The target is a kinase-like domain-containing protein from Glomeraceae.

Target sequence: MDIDLRKYLQQNHNQLTWKDRIKITYEIILALSYIHDEKAIHRDLHSGNILFSQFNDRWYISDLGFCGPADKSSTSIYGNLPYIAPEVIVEREYTFASDIYSIAILMWEISSGQPPFINYEHENDIVMNVINGLRPKIVPGTPLEYKNLMKECWDADPLKRPDANALI

Starting minibinder sequence: QLTPRELIRVLILALKIAKRDGLTSKSSAKSFKSMLEKWLSKTPYYKNGSVRVEVVEDEESDGDEPKYKVKYIFNDELQEIYDELLQ

Predicted starting complex, target first:
Amino acid sequence: MDIDLRKYLQQNHNQLTWKDRIKITYEIILALSYIHDEKAIHRDLHSGNILFSQFNDRWYISDLGFCGPADKSSTSIYGNLPYIAPEVIVEREYTFASDIYSIAILMWEISSGQPPFINYEHENDIVMNVINGLRPKIVPGTPLEYKNLMKECWDADPLKRPDANALI
Amino acid sequence: QLTPRELIRVLILALKIAKRDGLTSKSSAKSFKSMLEKWLSKTPYYKNGSVRVEVVEDEESDGDEPKYKVKYIFNDELQEIYDELLQ
């Protein structure tokens, strides 16, 4: 039974070193690079779709994130809004760069142990403010390289975001 | 700086989220209207009167309780985009 990243962070956040957090982040980005190298876009990256494999002791991305029918997408879209890039919110097109935005939110979640925007009661506030540039607050003590990459990955301009291979 | 089409897509999404969350009381609809107006006030579309937000009674209620929703009032240009995107 593979544990997802959300539950893993809930159980272990206070015990993780930055070496641990960087290892998790690296493995997720590597997994995404394989998906993008096959010319696929995941479209549903969030901590519930990041699983730890008991077979090889590696974090991987579940490929089930895009299997929902169109009517289920209204629930999935709203339930996963913190991870959705602002250009997707307004145009509904996912790109490789949209997956990279979701990676930045995951990097923040790994750094903090907290679900993104947990302090917001209403998803409409998240949506409206993200379009205006709202991002998670950088956790004190985040290594400079990690912070700079995270900020690059959640840039409002998708063209300024690095691709997955550049992040490795 | 949202384009007119992007503005309308956000406003449609906001209604879908409010419907999912069951914001049907007069007080919750008024709170939602206030949040929308605060966000819209930073846009040229609100400042120039191209969009207004109202709370109205929902005619689709079959129960004994009145239900409320937010309604957008657009100028002709925005209304045309709204109608197109609802197809």
């Amino acid at each position: 039974m593979d544990i997802d990243l959300r539950k893993y962070l809930q159980q272990n956040h206070n015990q993780l070193t930055w070496k641990d957090r960087i290892k998790i982040t690296y493995e997720i980005i590597l997994a995404l690079s394989y998906i993008h190298d096959e010319k696929a876009i995941h479209r549903d990256l969030h901590s519930g779709n990041i699983l730890f494999s008991q077979f090889n002791d590696r974090w991987y991305i579940s490929d089930l994130g895009f299997c929902g029918p169109a009517d289920k997408s209204s629930t999935s879209i709203y339930g996963n809004l913190p991870y959705i890039a602002p250009e997707v919110i307004v145009e509904r097109e996912y790109t490789f760069a949209s997956d990279i935005y979701s990676i930045a939110i995951l990097m923040w979640e790994i750094s903090s142990g907290q679900p993104p925007f947990i302090n917001y009661e209403h998803e409409n506030d998240i949506v409206m403010n993200v379009i205006n540039g709202l991002r998670p607050k950088i956790v004190p003590g985040t290594p400079l390289e990690y912070k700079n990459l995270m900020k690059e990955c959640w840039d409002a301009d998708p063209l300024k975001r690095p691709d997955a291979n550049a992040l490795i | 700086q949202l384009t007119p089409r992007e503005l309308i897509r956000v406003l449609i999404l906001a209604l879908k989220i409010a419907k999912r969350d069951g914001l049907t009381s007069k007080s919750s609809a008024k709170s939602f209207k206030s949040m929308l107006e605060k966000w819209l006030s930073k846009t040229p579309y609100y400042k120039n009167g191209s969009v207004r937000v109202e709370v109205v009674e929902d005619e689709e209620s079959d129960g004994d309780e009145p239900k409320y929703k937010v309604k957008y009032i657009f100028n002709d240009e925005l209304q045309e985009i709204y109608d197109e995107l609802l197809q």

All structures and outcomes here come from computed predictions, not from measurements.

## Mutant 1

The binder's swaps were Glu6Pro, Leu13Gly and Ile17Val, all in its first helix. Glu6 had rested on target Val90, Leu13 had grazed target Tyr78, Ile89 and Val127, and Ile17 had lain against target Tyr78, Leu81 and Asn124. Introducing them was predicted to lower binding sharply, so the starting design remained the current lead. No reliable pose emerged. Proline and glycine both destabilize helices, which may have mattered.

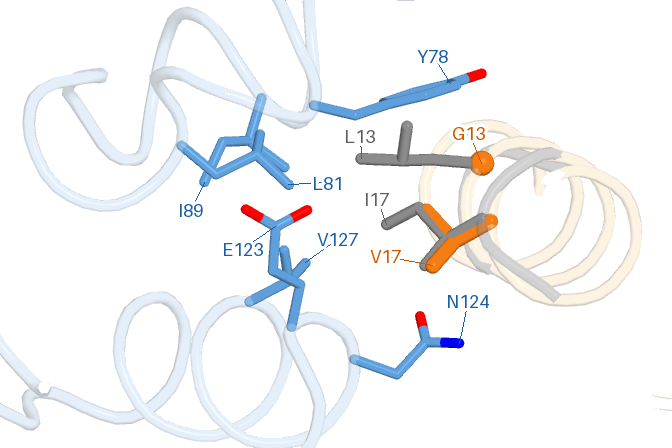
Ile17Val and Leu13Gly laid onto the earlier pose (old side chains gray, new orange), with target Tyr78, Leu81, Ile89 and Val127 in blue. Each close-up shows one of several predicted models, with close polar atoms joined by dashes; the text counts only contacts that most of the models share.

## Mutant 2

Ala14Thr and Ala18Thr enlarged two first-helix residues facing target Asn124, which Ala14 had hydrogen-bonded through its backbone and Ala18 had brushed. The pair probably impaired binding, according to the prediction, and was dropped. Thr14 kept the backbone bond and pressed on target Asn124 and Met128, while Thr18 bonded to Asn124. The second helix gained contacts, but binder Val10 lost target Met128. The added bulk may have shifted how the helices sat.

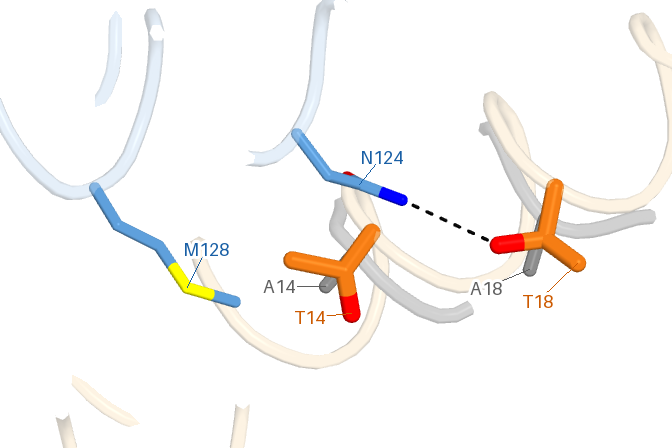
Ala14Thr and Ala18Thr with target Asn124 and Met128.

## Mutant 3

Leu2Val changed a loop residue lying on target Ile131, and Lys16Phe a first-helix residue lying on target Tyr78. Under these swaps, modelled affinity moved steeply downward. The mutant could not be placed with confidence, so contacts offered no explanation.

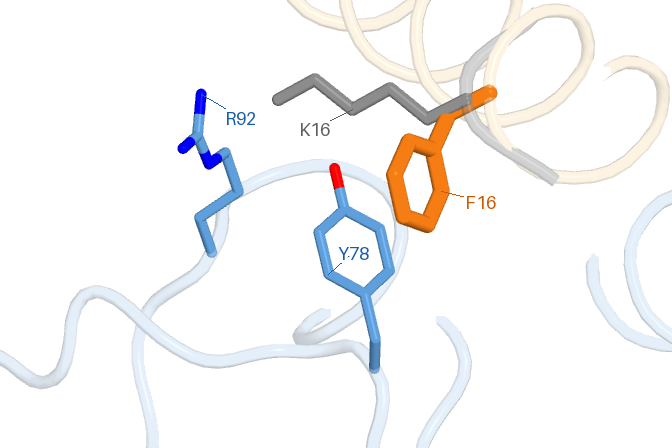
Lys16Phe with target Tyr78 and Arg92.

## Mutant 4

Arg9Gln, Ile12Val and Arg20Tyr all fell in the first helix. Arg9 had touched target Glu91 and bonded to its backbone, Ile12 had no steady partner, and Arg20 had touched target Tyr78 and salt-bridged target Glu123. Computed affinity decreased relative to the current lead. Gln9 kept the contact without the bond, Val12 and Tyr20 held nothing, and binder Lys16 lost target Tyr78. Losing both arginines' polar links was a plausible cause.

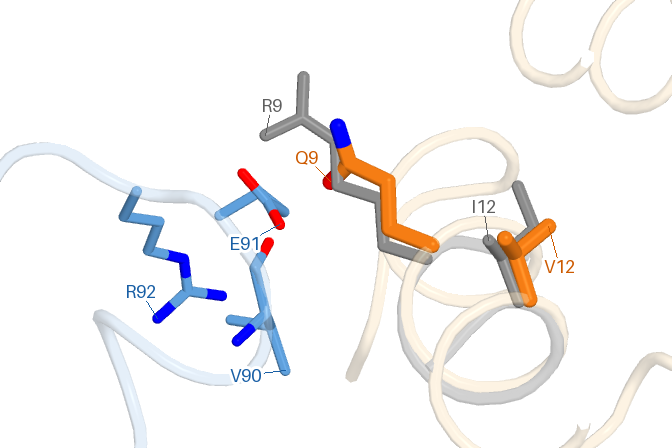
Arg9Gln and Ile12Val with target Val90, Glu91 and Arg92.

## Mutant 5

Ala14Asn and Ile17Val altered the alanine whose backbone bonded to target Asn124 and the isoleucine against target Tyr78, Leu81 and Asn124. The prediction amounted to a large loss for binding. No dependable pose was found, so crowding at position 14 and reduced hydrophobic coverage at 17 remained guesses.

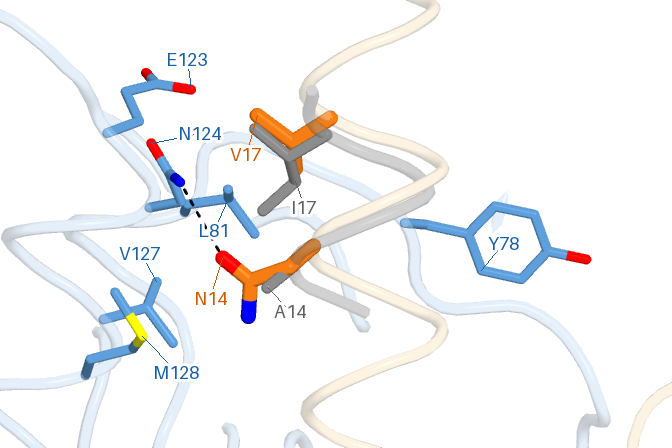
Ile17Val and Ala14Asn with target Tyr78, Leu81, Asn124 and Met128.

## Mutant 6

Glu6Gln came with Phe32Leu in the second helix. Glu6 had rested on target Val90, and Phe32 had only skimmed target Asn124. Introducing the pair was predicted to raise binding, and this mutant became the current lead. Gln6 kept Val90 and hydrogen-bonded to target Glu91, while Leu32 settled against Asn124. Binder Arg9 gained target Arg92 and a bond to Val90's backbone, and binder Met35 reached target Asp125. Removing a negative charge beside Glu91 may have helped, as may leucine's fit.

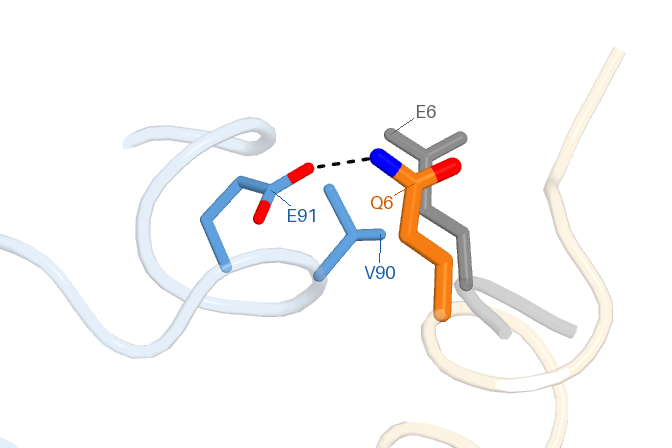
Glu6Gln with target Val90 and Glu91.

## Mutant 7

Lys16Glu reversed a positive charge that sat near target Arg92, and Ser31Arg lengthened a second-helix residue with no steady partner. Together they probably improved binding in the model, and both were carried forward. Glu16 formed a salt bridge with Arg92, and Arg31 leaned on target His122. Turning repulsion into attraction was an appealing explanation, though neither swap was tested alone.

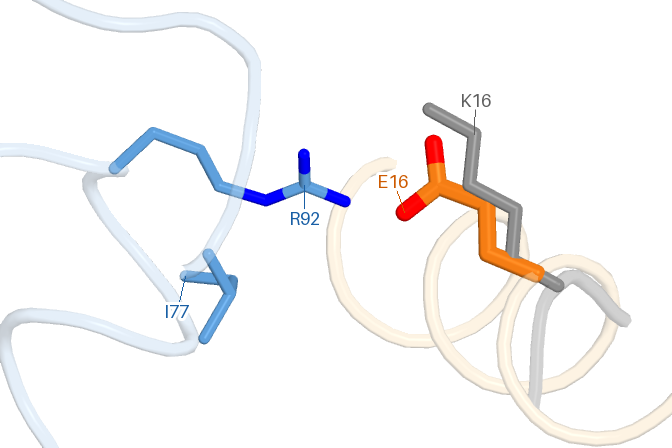
Lys16Glu with target Ile77 and Arg92.

## Mutant 8

Arg20Gln replaced the arginine bridging to target Glu123, and Leu36Phe enlarged a second-helix residue grazing target Met128. Predicted affinity moved downward, and the current lead stood. Phe36 met target Asn124 and Met128, but Gln20 held nothing, and binder Leu32 and Arg9 lost packing against target Asn124 and Arg92, respectively. Binder Asp21 now lay near Glu123, suggesting repulsion that the arginine had offset.

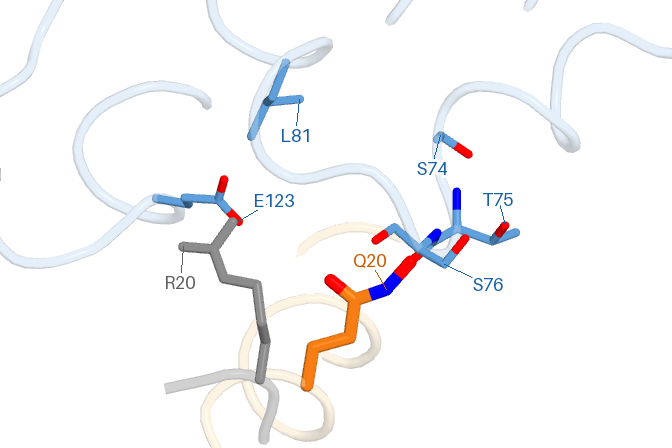
Arg20Gln with target Ser74, Thr75, Ser76, Leu81 and Glu123.

## Mutant 9

The swaps were Glu16Lys, Ala18Leu and Met35Leu. Glu16 had paired with target Arg92, Ala18 had brushed target Asn124, and second-helix Met35 had covered target Asn124 and Asp125. Against the current lead, computed affinity decreased greatly. No trustworthy pose remained. Earlier designs had docked with Lys16, so the leucines may have added to its charge penalty by fitting poorly around Asn124.

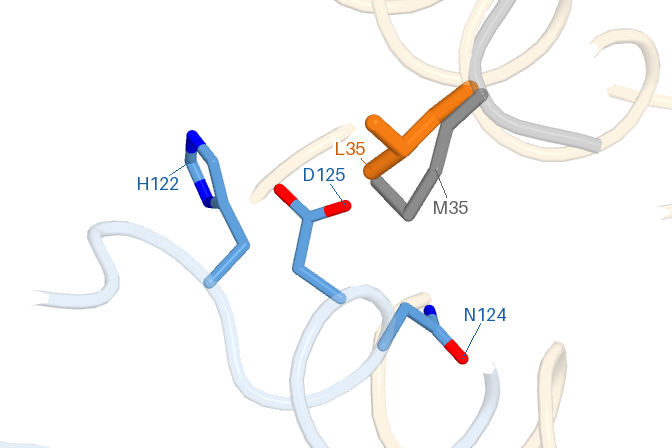
Met35Leu laid onto the earlier pose, with target His122, Asn124 and Asp125.

## Mutant 10

Gln6Asp, Ala14Val and Arg20Tyr changed residues that had bonded to target Glu91, Asn124 and Glu123, respectively. The set came out as a heavy loss for predicted binding. Val14 kept its backbone bond, but Asp6 and Tyr20 scarcely reached their partners. Binder Arg9 lost its links to target Val90 and Glu91, and binder Asp21 again neared Glu123. Acids facing acids likely outweighed new packing by binder Val10 and Ile17.

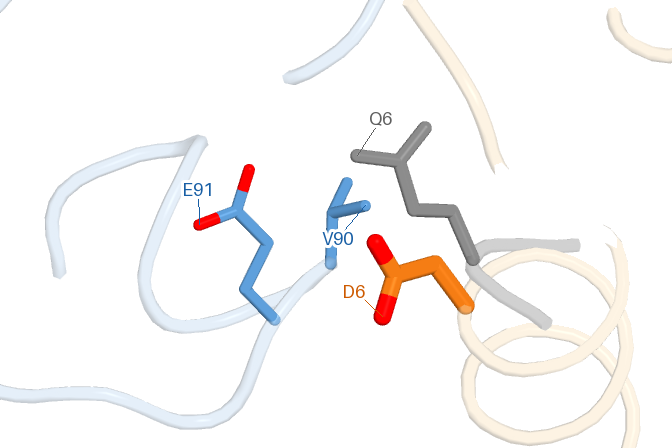
Gln6Asp with target Val90 and Glu91.

## Mutant 11

Ile12Trp, Arg31Lys and Leu32Asn replaced residues that had, in turn, grazed target Arg92, leaned on target His122 and rested on target Asn124. Introducing them was predicted to lower binding substantially. Yet Trp12 lay against Arg92, Lys31 salt-bridged target Glu121, and Asn32 hydrogen-bonded to Asn124. Binder Leu13 did lose target Val127, but the contacts hardly explained so large a fall.

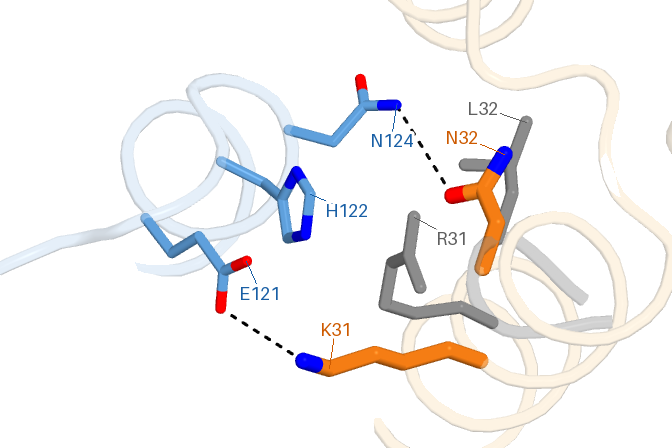
Arg31Lys and Leu32Asn with target Glu121, His122 and Asn124.

## Mutant 12

Next came Ile12Tyr, Arg20Gln and Leu36Val. Ile12 and Leu36 had lightly touched target Arg92 and Met128, respectively, and Arg20 had bridged to target Glu123. Judging by the model, the trio probably impaired binding severely. Tyr12 found no partner, Val36 only skimmed Met128, and Gln20 met target Tyr78, leaving binder Asp21 near Glu123. Binder Arg9 lost Arg92, and binder Trp39 lost its bond to Met128's backbone, so the damage seemed spread over both helices.

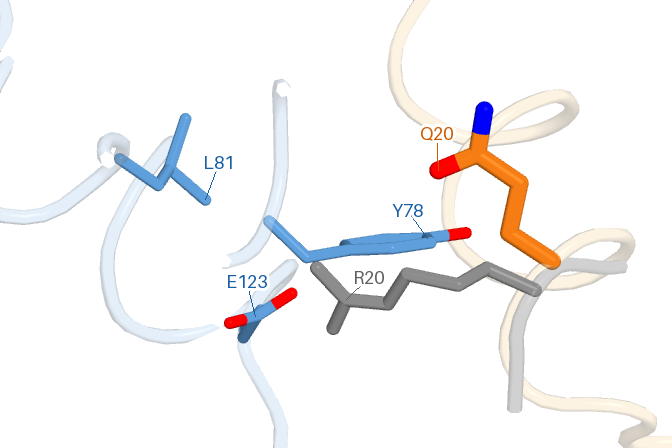
Arg20Gln with target Tyr78, Leu81 and Glu123.

## Mutant 13

Glu16Met and Arg20Met put neutral side chains where charges had paired with target Arg92 and Glu123. Under these swaps, expected affinity moved far downward. Met16 just reached target Tyr78, Met20 held nothing, and binder Asp21 once more sat near Glu123. This stretch of the target apparently rewarded complementary charge over hydrophobic bulk.

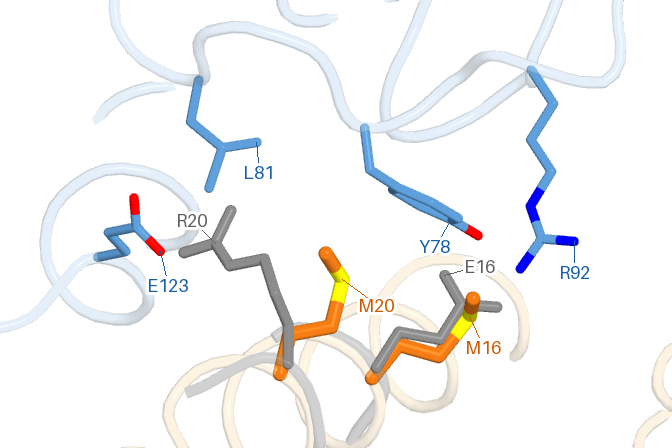
Arg20Met and Glu16Met with target Tyr78, Leu81, Arg92 and Glu123.

## Mutant 14

Asp21Asn in the first helix, Leu23Glu in the following loop and Ser27Lys in the second helix all replaced residues without steady target contacts. Predicted affinity increased over the current lead, which this mutant replaced. Asn21 hydrogen-bonded to target Glu123, while Glu23 and Lys27 stayed off the interface. An amide can donate a bond to a carboxylate that aspartate would repel, a plausible reason, although Asp21Asn was not isolated.

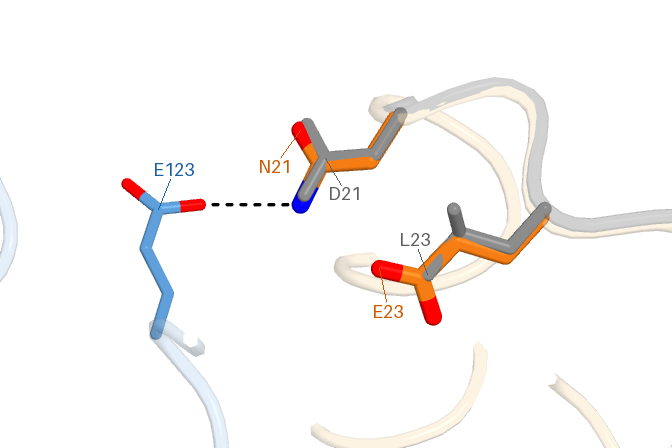
Asp21Asn and Leu23Glu with target Glu123.

## Mutant 15

Glu59Pro in a loop and Leu86Gln in the fourth helix changed binder residues with no lasting target contact. For predicted binding this was roughly a non-event, and neither swap was kept. The new residues also found no partner, and binder Leu36 lost its packing against target Met128 at no evident cost.

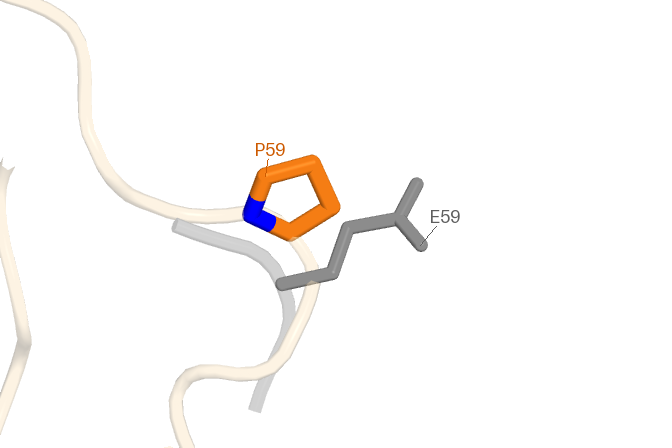
Glu59Pro, with no target residue close enough to draw.

## The resulting design

Mutant 14 was the best overall, with far better predicted binding than the start. It carried Glu6Gln, Lys16Glu, Asp21Asn, Leu23Glu, Ser27Lys, Ser31Arg and Phe32Leu, and its interface was modelled with confidence.

Final sequence: QLTPRQLIRVLILALEIAKRNGETSKKSAKRLKSMLEKWLSKTPYYKNGSVRVEVVEDEESDGDEPKYKVKYIFNDELQEIYDELLQ

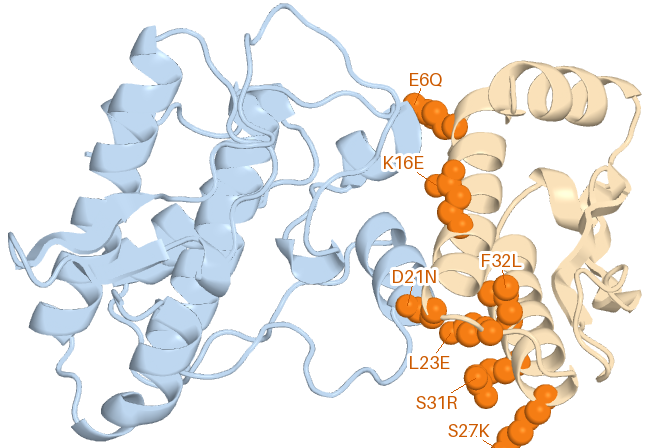
The whole final complex, target pale blue and binder pale orange, with side chains that differ from the start as orange spheres.

## What this target wants

The predictions favored a hydrophobic core built from two binder helices. Val10, Leu13 and Ile17 on the first, with Leu36 and Trp39 on the second, covered target Leu81, Ile89, Val127, Met128 and Ile131. Around target Asn124, the favored designs kept small alanines at binder positions 14 and 18, leucine at 32 and methionine at 35.

Around that core, they favored polar complementarity: binder Gln6 and Arg9 for target Glu91, Glu16 for target Arg92, Arg20 and Asn21 for target Glu123, and Arg31 against target His122.

They disfavored like charges facing target Glu91, Arg92 or Glu123, helix breakers in the first helix, larger residues at binder positions 14 and 18, and every tested replacement of Arg20. Extra contacts alone did not ensure a predicted gain. Because swaps always came in groups, these preferences remained inferences about individual positions.